The target was the GIY-YIG domain-containing protein of Ooceraea biroi: MSYNQVDRNNGKECITIPYIKNLSENIERILRGVGFKVLFTIPKKLDRMIRRGKDTLPKDKQTNVVYRINCLQCDASYVGQTKRHVETRLKEHRADVKKVVSDQSVVSKHRLTFNHEFDWSDPDVLHRDAFNRRREIAEMYFIKKQDRPVNLQKDTDSLPGVYDSIIRRT

The starting binder was a nanobody, numbered sequentially along its chain: QVQLVESGGGLVRPGGSLRLSCAASGSSLGIPSFGWYRQAPGKQRELVARINSRGITYYADSVKGRFTISRDNAKNAVYLQMNSLKPEDTAVYYCNAKSYSYTYKTYWGQGTQVTVSS

The two are predicted to dock like this:
Amino acid sequence: MSYNQVDRNNGKECITIPYIKNLSENIERILRGVGFKVLFTIPKKLDRMIRRGKDTLPKDKQTNVVYRINCLQCDASYVGQTKRHVETRLKEHRADVKKVVSDQSVVSKHRLTFNHEFDWSDPDVLHRDAFNRRREIAEMYFIKKQDRPVNLQKDTDSLPGVYDSIIRRT
Amino acid sequence: QVQLVESGGGLVRPGGSLRLSCAASGSSLGIPSFGWYRQAPGKQRELVARINSRGITYYADSVKGRFTISRDNAKNAVYLQMNSLKPEDTAVYYCNAKSYSYTYKTYWGQGTQVTVSS
């Protein structure tokens, strides 16, 4: 169901979302472009946000990130998040095809269904955030931003569906 | 935004060589990943070779040992050296670029014809 079902009988619709540094500005721009007034909630622990961590490390060694890996053969991508080193998570993805089918990730299912491969050596780092909930929201946002994500729909179920068409239009 | 221009295609006899070139324009930022794909009549487009921002290369099994992909970061260009060409290599060859944007963008050239025939 598209986002354009929003009730407009009283002027601009207001939407409230958690503030996420370096992400909320893009969300605000998108939503304002279609007529929403955006209100951000700020976590009560904002003053206690973690100091600069390991964000100066090479991409493979970064932690607490939302990352993307891209299919070599087609335009498909996978967005995930991890508190560990990106390379650790990628090694797990790469080995996952050895599991029984019911336990295989969507990344493994794409590789086997299409005989495709991902570029394991060049992940993109899309966002860094030490706080799990903000990182989960960013992950869902970036999944919805991809043209051809391999992610499951349930991976973004916690993000209100009202964002779907707005996020994708940009 | 990014525009890709291929060159170097043509007609060549079996066993011959061609060098394809692709230059990216329309962005001051470097292109992190380039690839060459091909599509023969009646077939799906397939990956031939890809090179990422770290210089790591990937090749289709059908071209390993015969084709070499390389890039020139200063010129924002990618090349495909094709040696020992076979009639099966006949196809339209497309340049592809992948960017590091938040919205994972891919860009395709218009293609250049390679024909391997007696």

All structures were computed, and every verdict on binding came from a prediction about the interface, not a measurement.

Round 1 tested N52Y in the binder's CDR2, where the asparagine hydrogen-bonded to target D119 and S121 and rested against D122. Predicted binding was far weaker. The variant could not be placed reliably on the target, perhaps because a ring was too bulky for this polar site.

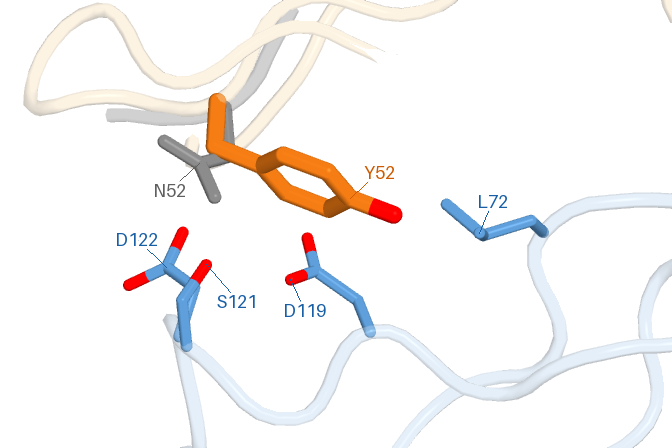
N52Y overlaid on the earlier pose, with the old side chain gray, the new one orange, and target L72, D119, S121 and D122 blue. These views use one predicted model apiece and draw its polar contacts as dashes; a bond that most other predictions lack is treated as absent in the text.

Round 2 paired R54Y in CDR2 with Y102V in CDR3. R54 formed a salt bridge with target D60 and a hydrogen bond to the S121 backbone, while Y102 lay against target F142 and bonded to R68 through its own backbone. Predicted binding was about the same, so the starting design stayed. In a shifted pose, Y54 touched target D122 and V102 had no lasting partner. New contacts from binder K98 and Y104 may have offset the losses.

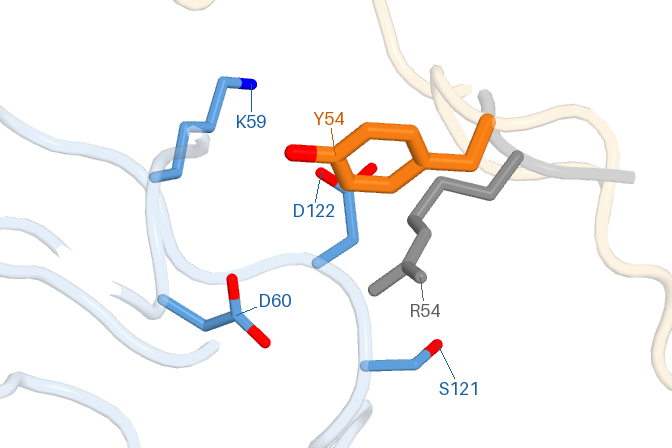
R54Y beside target K59, D60, S121 and D122.

Round 3 combined P32K in CDR1, where proline only grazed target D122, with Y102I, at the contact with target R68 and F142. The pair gave stronger predicted binding and became the best design so far. The pose shifted, and K32 formed salt bridges with target D122 and D124, despite the nearby positive charge of K59. I102 lay against target F142 and K145, its backbone bonding to R68 and Q146. Either the charge pairing or the hydrophobic fit could have outweighed the loss of binder R54's salt bridge.

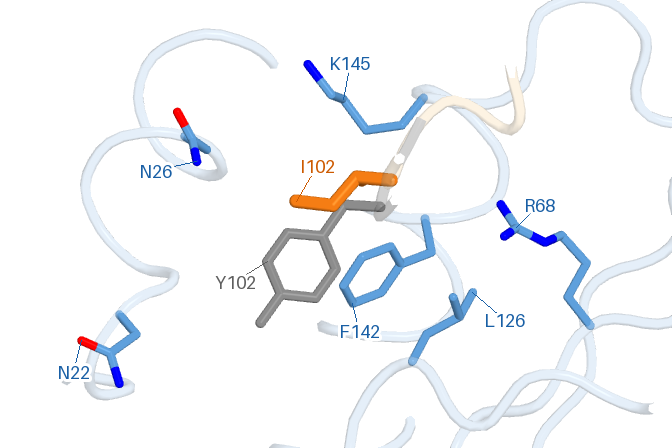
Y102I among target residues including R68, L126, F142 and K145.

Round 4 introduced N52H, replacing the hydrogen-bond partner of target D119 and S121. Binding was predicted to be far weaker than for the best design so far. No reliable pose emerged, suggesting that even a smaller, polar ring could not stand in for the amide.

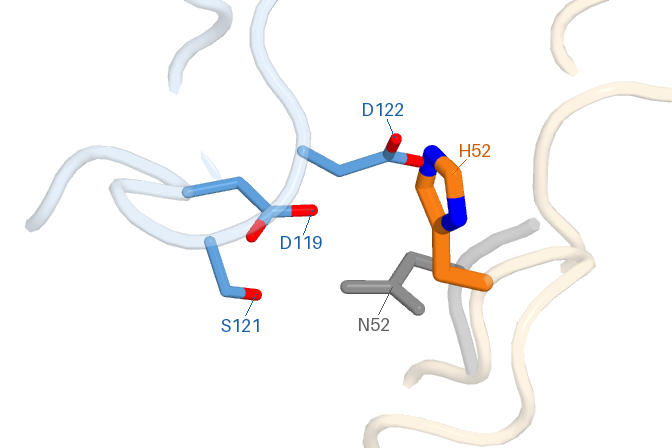
N52H overlaid on the earlier pose, near target D119, S121 and D122.

Round 5 made N52R at the same site, along with T106A in CDR3, where threonine brushed target D75. The result was far weaker predicted binding. R52 formed a salt bridge with target D119 and still bonded to S121, and A106 touched target D75, but binder S53 lost its hydrogen bonds to target D122. The long arginine may have unsettled its neighbor, although its effect was not isolated.

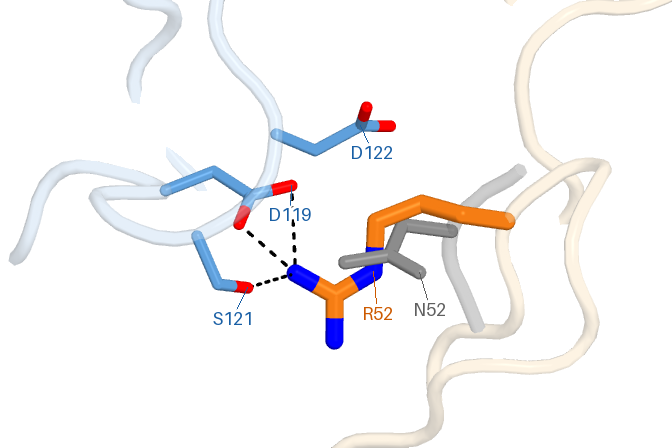
N52R with target D119, S121 and D122.

Round 6 brought Y58L in CDR2 and N96Y in CDR3. Y58 leaned on target L72, and N96 scarcely reached target D75. Predicted binding became much weaker. L58 still met L72 and Y96 found no stable contact, but the pose moved. In the binder framework, Y37 lost its bond to the target L72 backbone and L47 left target L72 and Q73, which plausibly explained the decline.

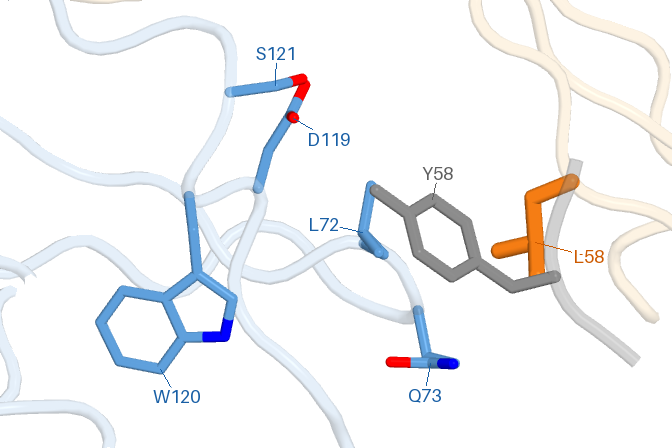
Y58L near target L72, Q73, D119, W120 and S121.

Round 7 tested I102L, where isoleucine sat against target F142 and K145. Predicted binding hardly changed, and isoleucine was retained. Leucine gave up K145 but kept F142 and the backbone bonds to target R68 and Q146, so either aliphatic shape appeared to fit.

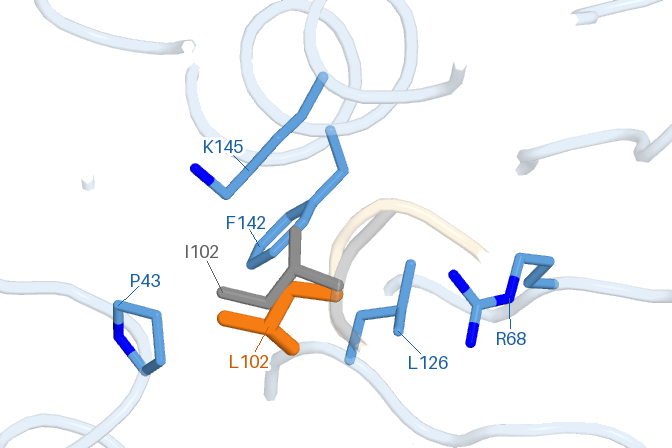
I102L, with the earlier binder overlaid on the new pose, near target R68, F142 and K145.

Round 8 joined S53R with S101T. S53 hydrogen-bonded to target D122 through both side chain and backbone, and the backbone of S101 bonded to target R68. This variant had weaker predicted binding. T101 kept its bond in a shifted pose, whereas R53 traded the serine's bonds for a salt bridge with D122 and came close to target K59. The lost bonds and charge repulsion may have cost more than the bridge supplied.

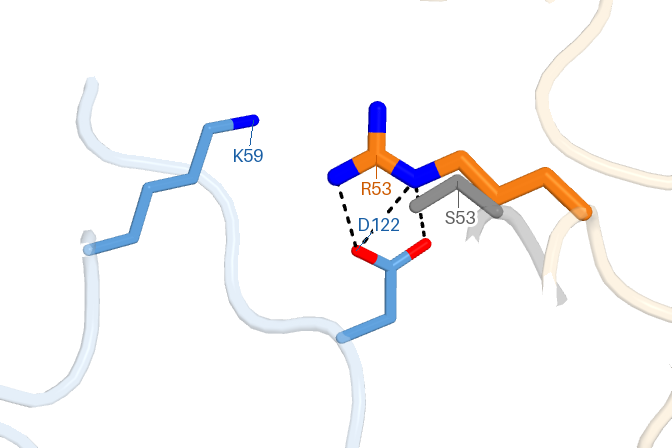
S53R beside target K59 and D122.

Round 9 made the single mutation T106S, where threonine had only marginal contact with target D75. Predicted binding grew stronger, and the serine was carried forward. S106 hydrogen-bonded to D75, and binder Y37 gained a bond to the target Q73 backbone. Removing the methyl group probably let the hydroxyl turn toward the carboxylate.

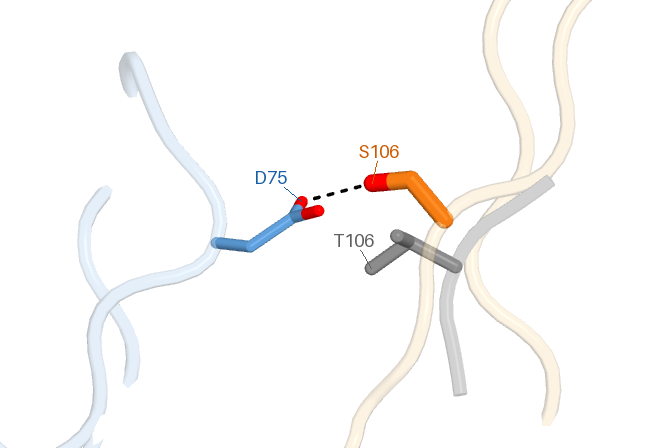
T106S beside target D75.

Round 10 combined Y58N with K98R in CDR3. In the best design so far, Y58 touched target L72 and hydrogen-bonded to D119 and S121, while K98 formed a salt bridge with target D75 and bonded to the C74 backbone. With predicted binding essentially unchanged, neither mutation was kept. N58 retained only the L72 contact, and R98 added a bond to the target C71 backbone, so a loss and a gain may have canceled.

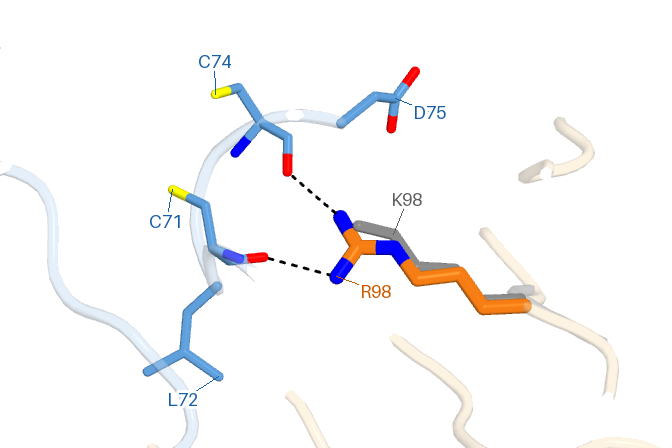
K98R with target C71, L72, C74 and D75.

Round 11 paired K98R, at the contact with target C74 and D75, with Y104L, where tyrosine lay across target R68, N70 and D75. Stronger predicted binding made this the best design so far. R98 again reached the target C71 backbone. L104 kept N70 and D75 and gained a backbone bond to target Q146, while binder T103 bonded to the target K145 backbone. Arginine's wider hydrogen-bonding reach and a better-seated CDR3 may both have helped.

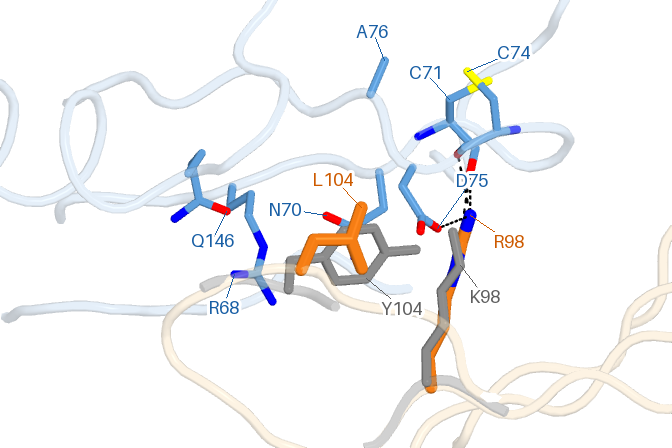
Y104L and K98R among target R68, N70, C71, C74, D75 and Q146.

Round 12 tested I56V and T103I. I56 skimmed target S121, and T103 hydrogen-bonded to the target K145 backbone. Predicted binding stayed about level, and the pair was dropped. V56 remained peripheral and I103 rested on K145, suggesting that nonpolar contact could replace that bond.

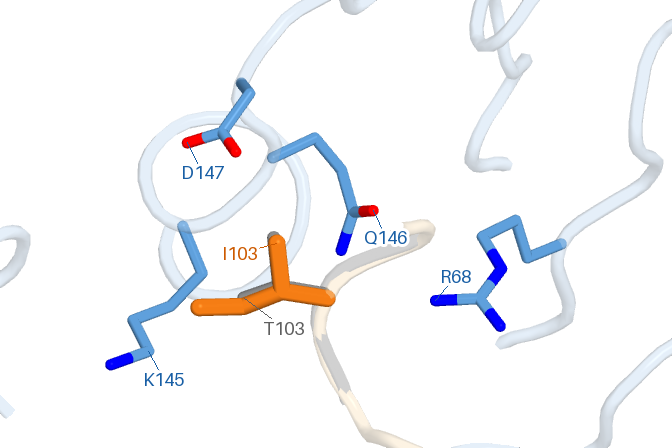
T103I near target R68, K145, Q146 and D147.

Round 13 introduced K32M and S106H, replacing the lysine paired with target D122 and D124 and the serine bonded to target D75. Binding was predicted to be weaker. H106 still hydrogen-bonded to D75, though no longer through its backbone, while M32 made no persistent contact. Losing the salt bridges was a likely cause, but the histidine may have contributed.

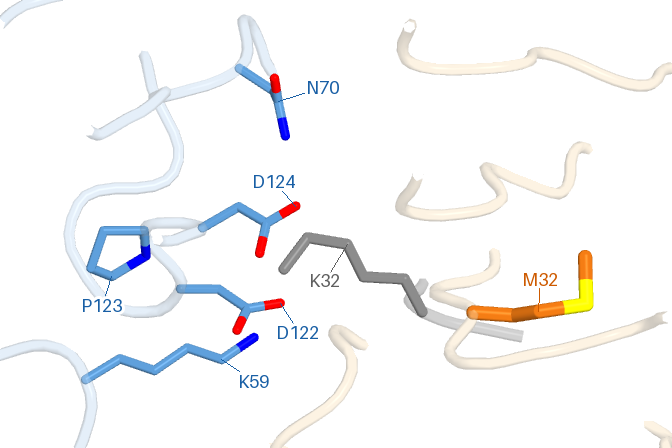
K32M near target K59, D122, P123 and D124.

Round 14 coupled I56T, at the fringe of target S121, with S101Y, where the binder backbone bonded to target R68. There was little difference in predicted binding, and neither was adopted. Both contacts persisted, consistent with these side chains mattering little.

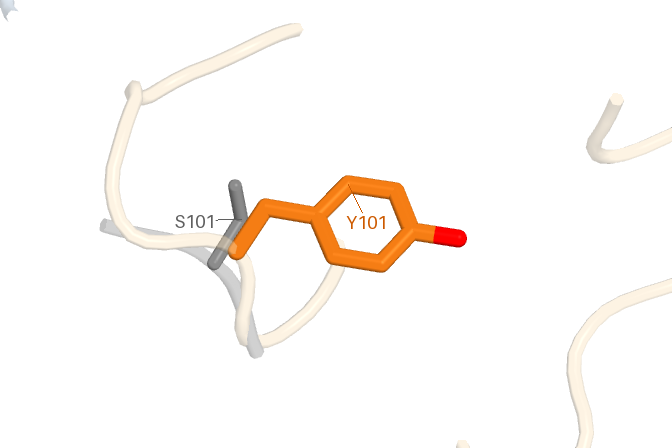
S101Y, with no target residue close enough to be drawn.

Round 15 tested L104F, where leucine touched target N70 and D75 and its backbone bonded to Q146. Predicted binding was much the same, so leucine stayed. The ring added contact with target R68 and S77 but the Q146 bond disappeared, apparently an even trade.

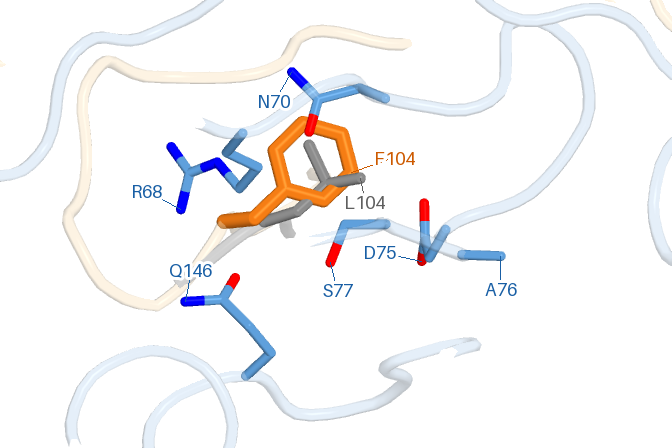
L104F among target R68, N70, D75, S77 and Q146.

The best design overall came from round 11 and carried P32K, K98R, Y102I, Y104L and T106S. Its interface was modelled with confidence, and its predicted binding was far stronger than at the start.

Its sequence was: QVQLVESGGGLVRPGGSLRLSCAASGSSLGIKSFGWYRQAPGKQRELVARINSRGITYYADSVKGRFTISRDNAKNAVYLQMNSLKPEDTAVYYCNARSYSITLKSYWGQGTQVTVSS

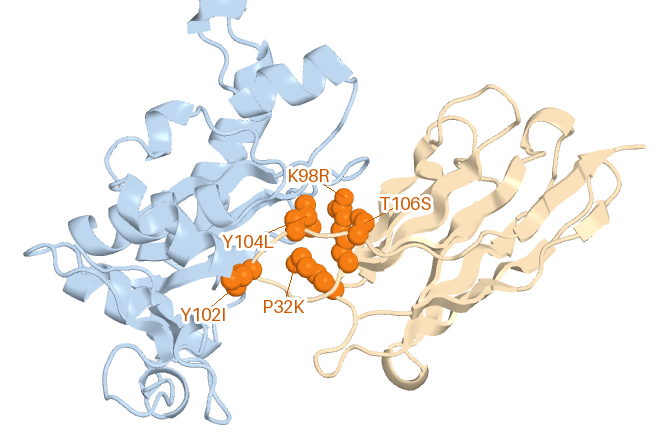
The final complex, with the target pale blue, the binder pale orange and the mutated side chains as orange spheres.

Overall, the predictions favored positive charges and hydrogen-bond donors facing the target's aspartates: lysine at binder position 32 for D122 and D124, and arginine at 98 with a small serine at 106 for D75. They also favored compact, polar binder residues, N52 and S53, against target D119, S121 and D122. Hydrophobic side chains suited CDR3, with isoleucine or leucine at 102 against target F142, and leucine or phenylalanine at 104 over target N70 and D75. Binder positions 56, 101 and 103 tolerated the substitutions tried. The predictions disfavored bulky residues at 52 and, on the evidence of paired mutations, arginine at 53, loss of the charge at 32, and changes that pulled framework Y37 and L47 away from target L72 and Q73.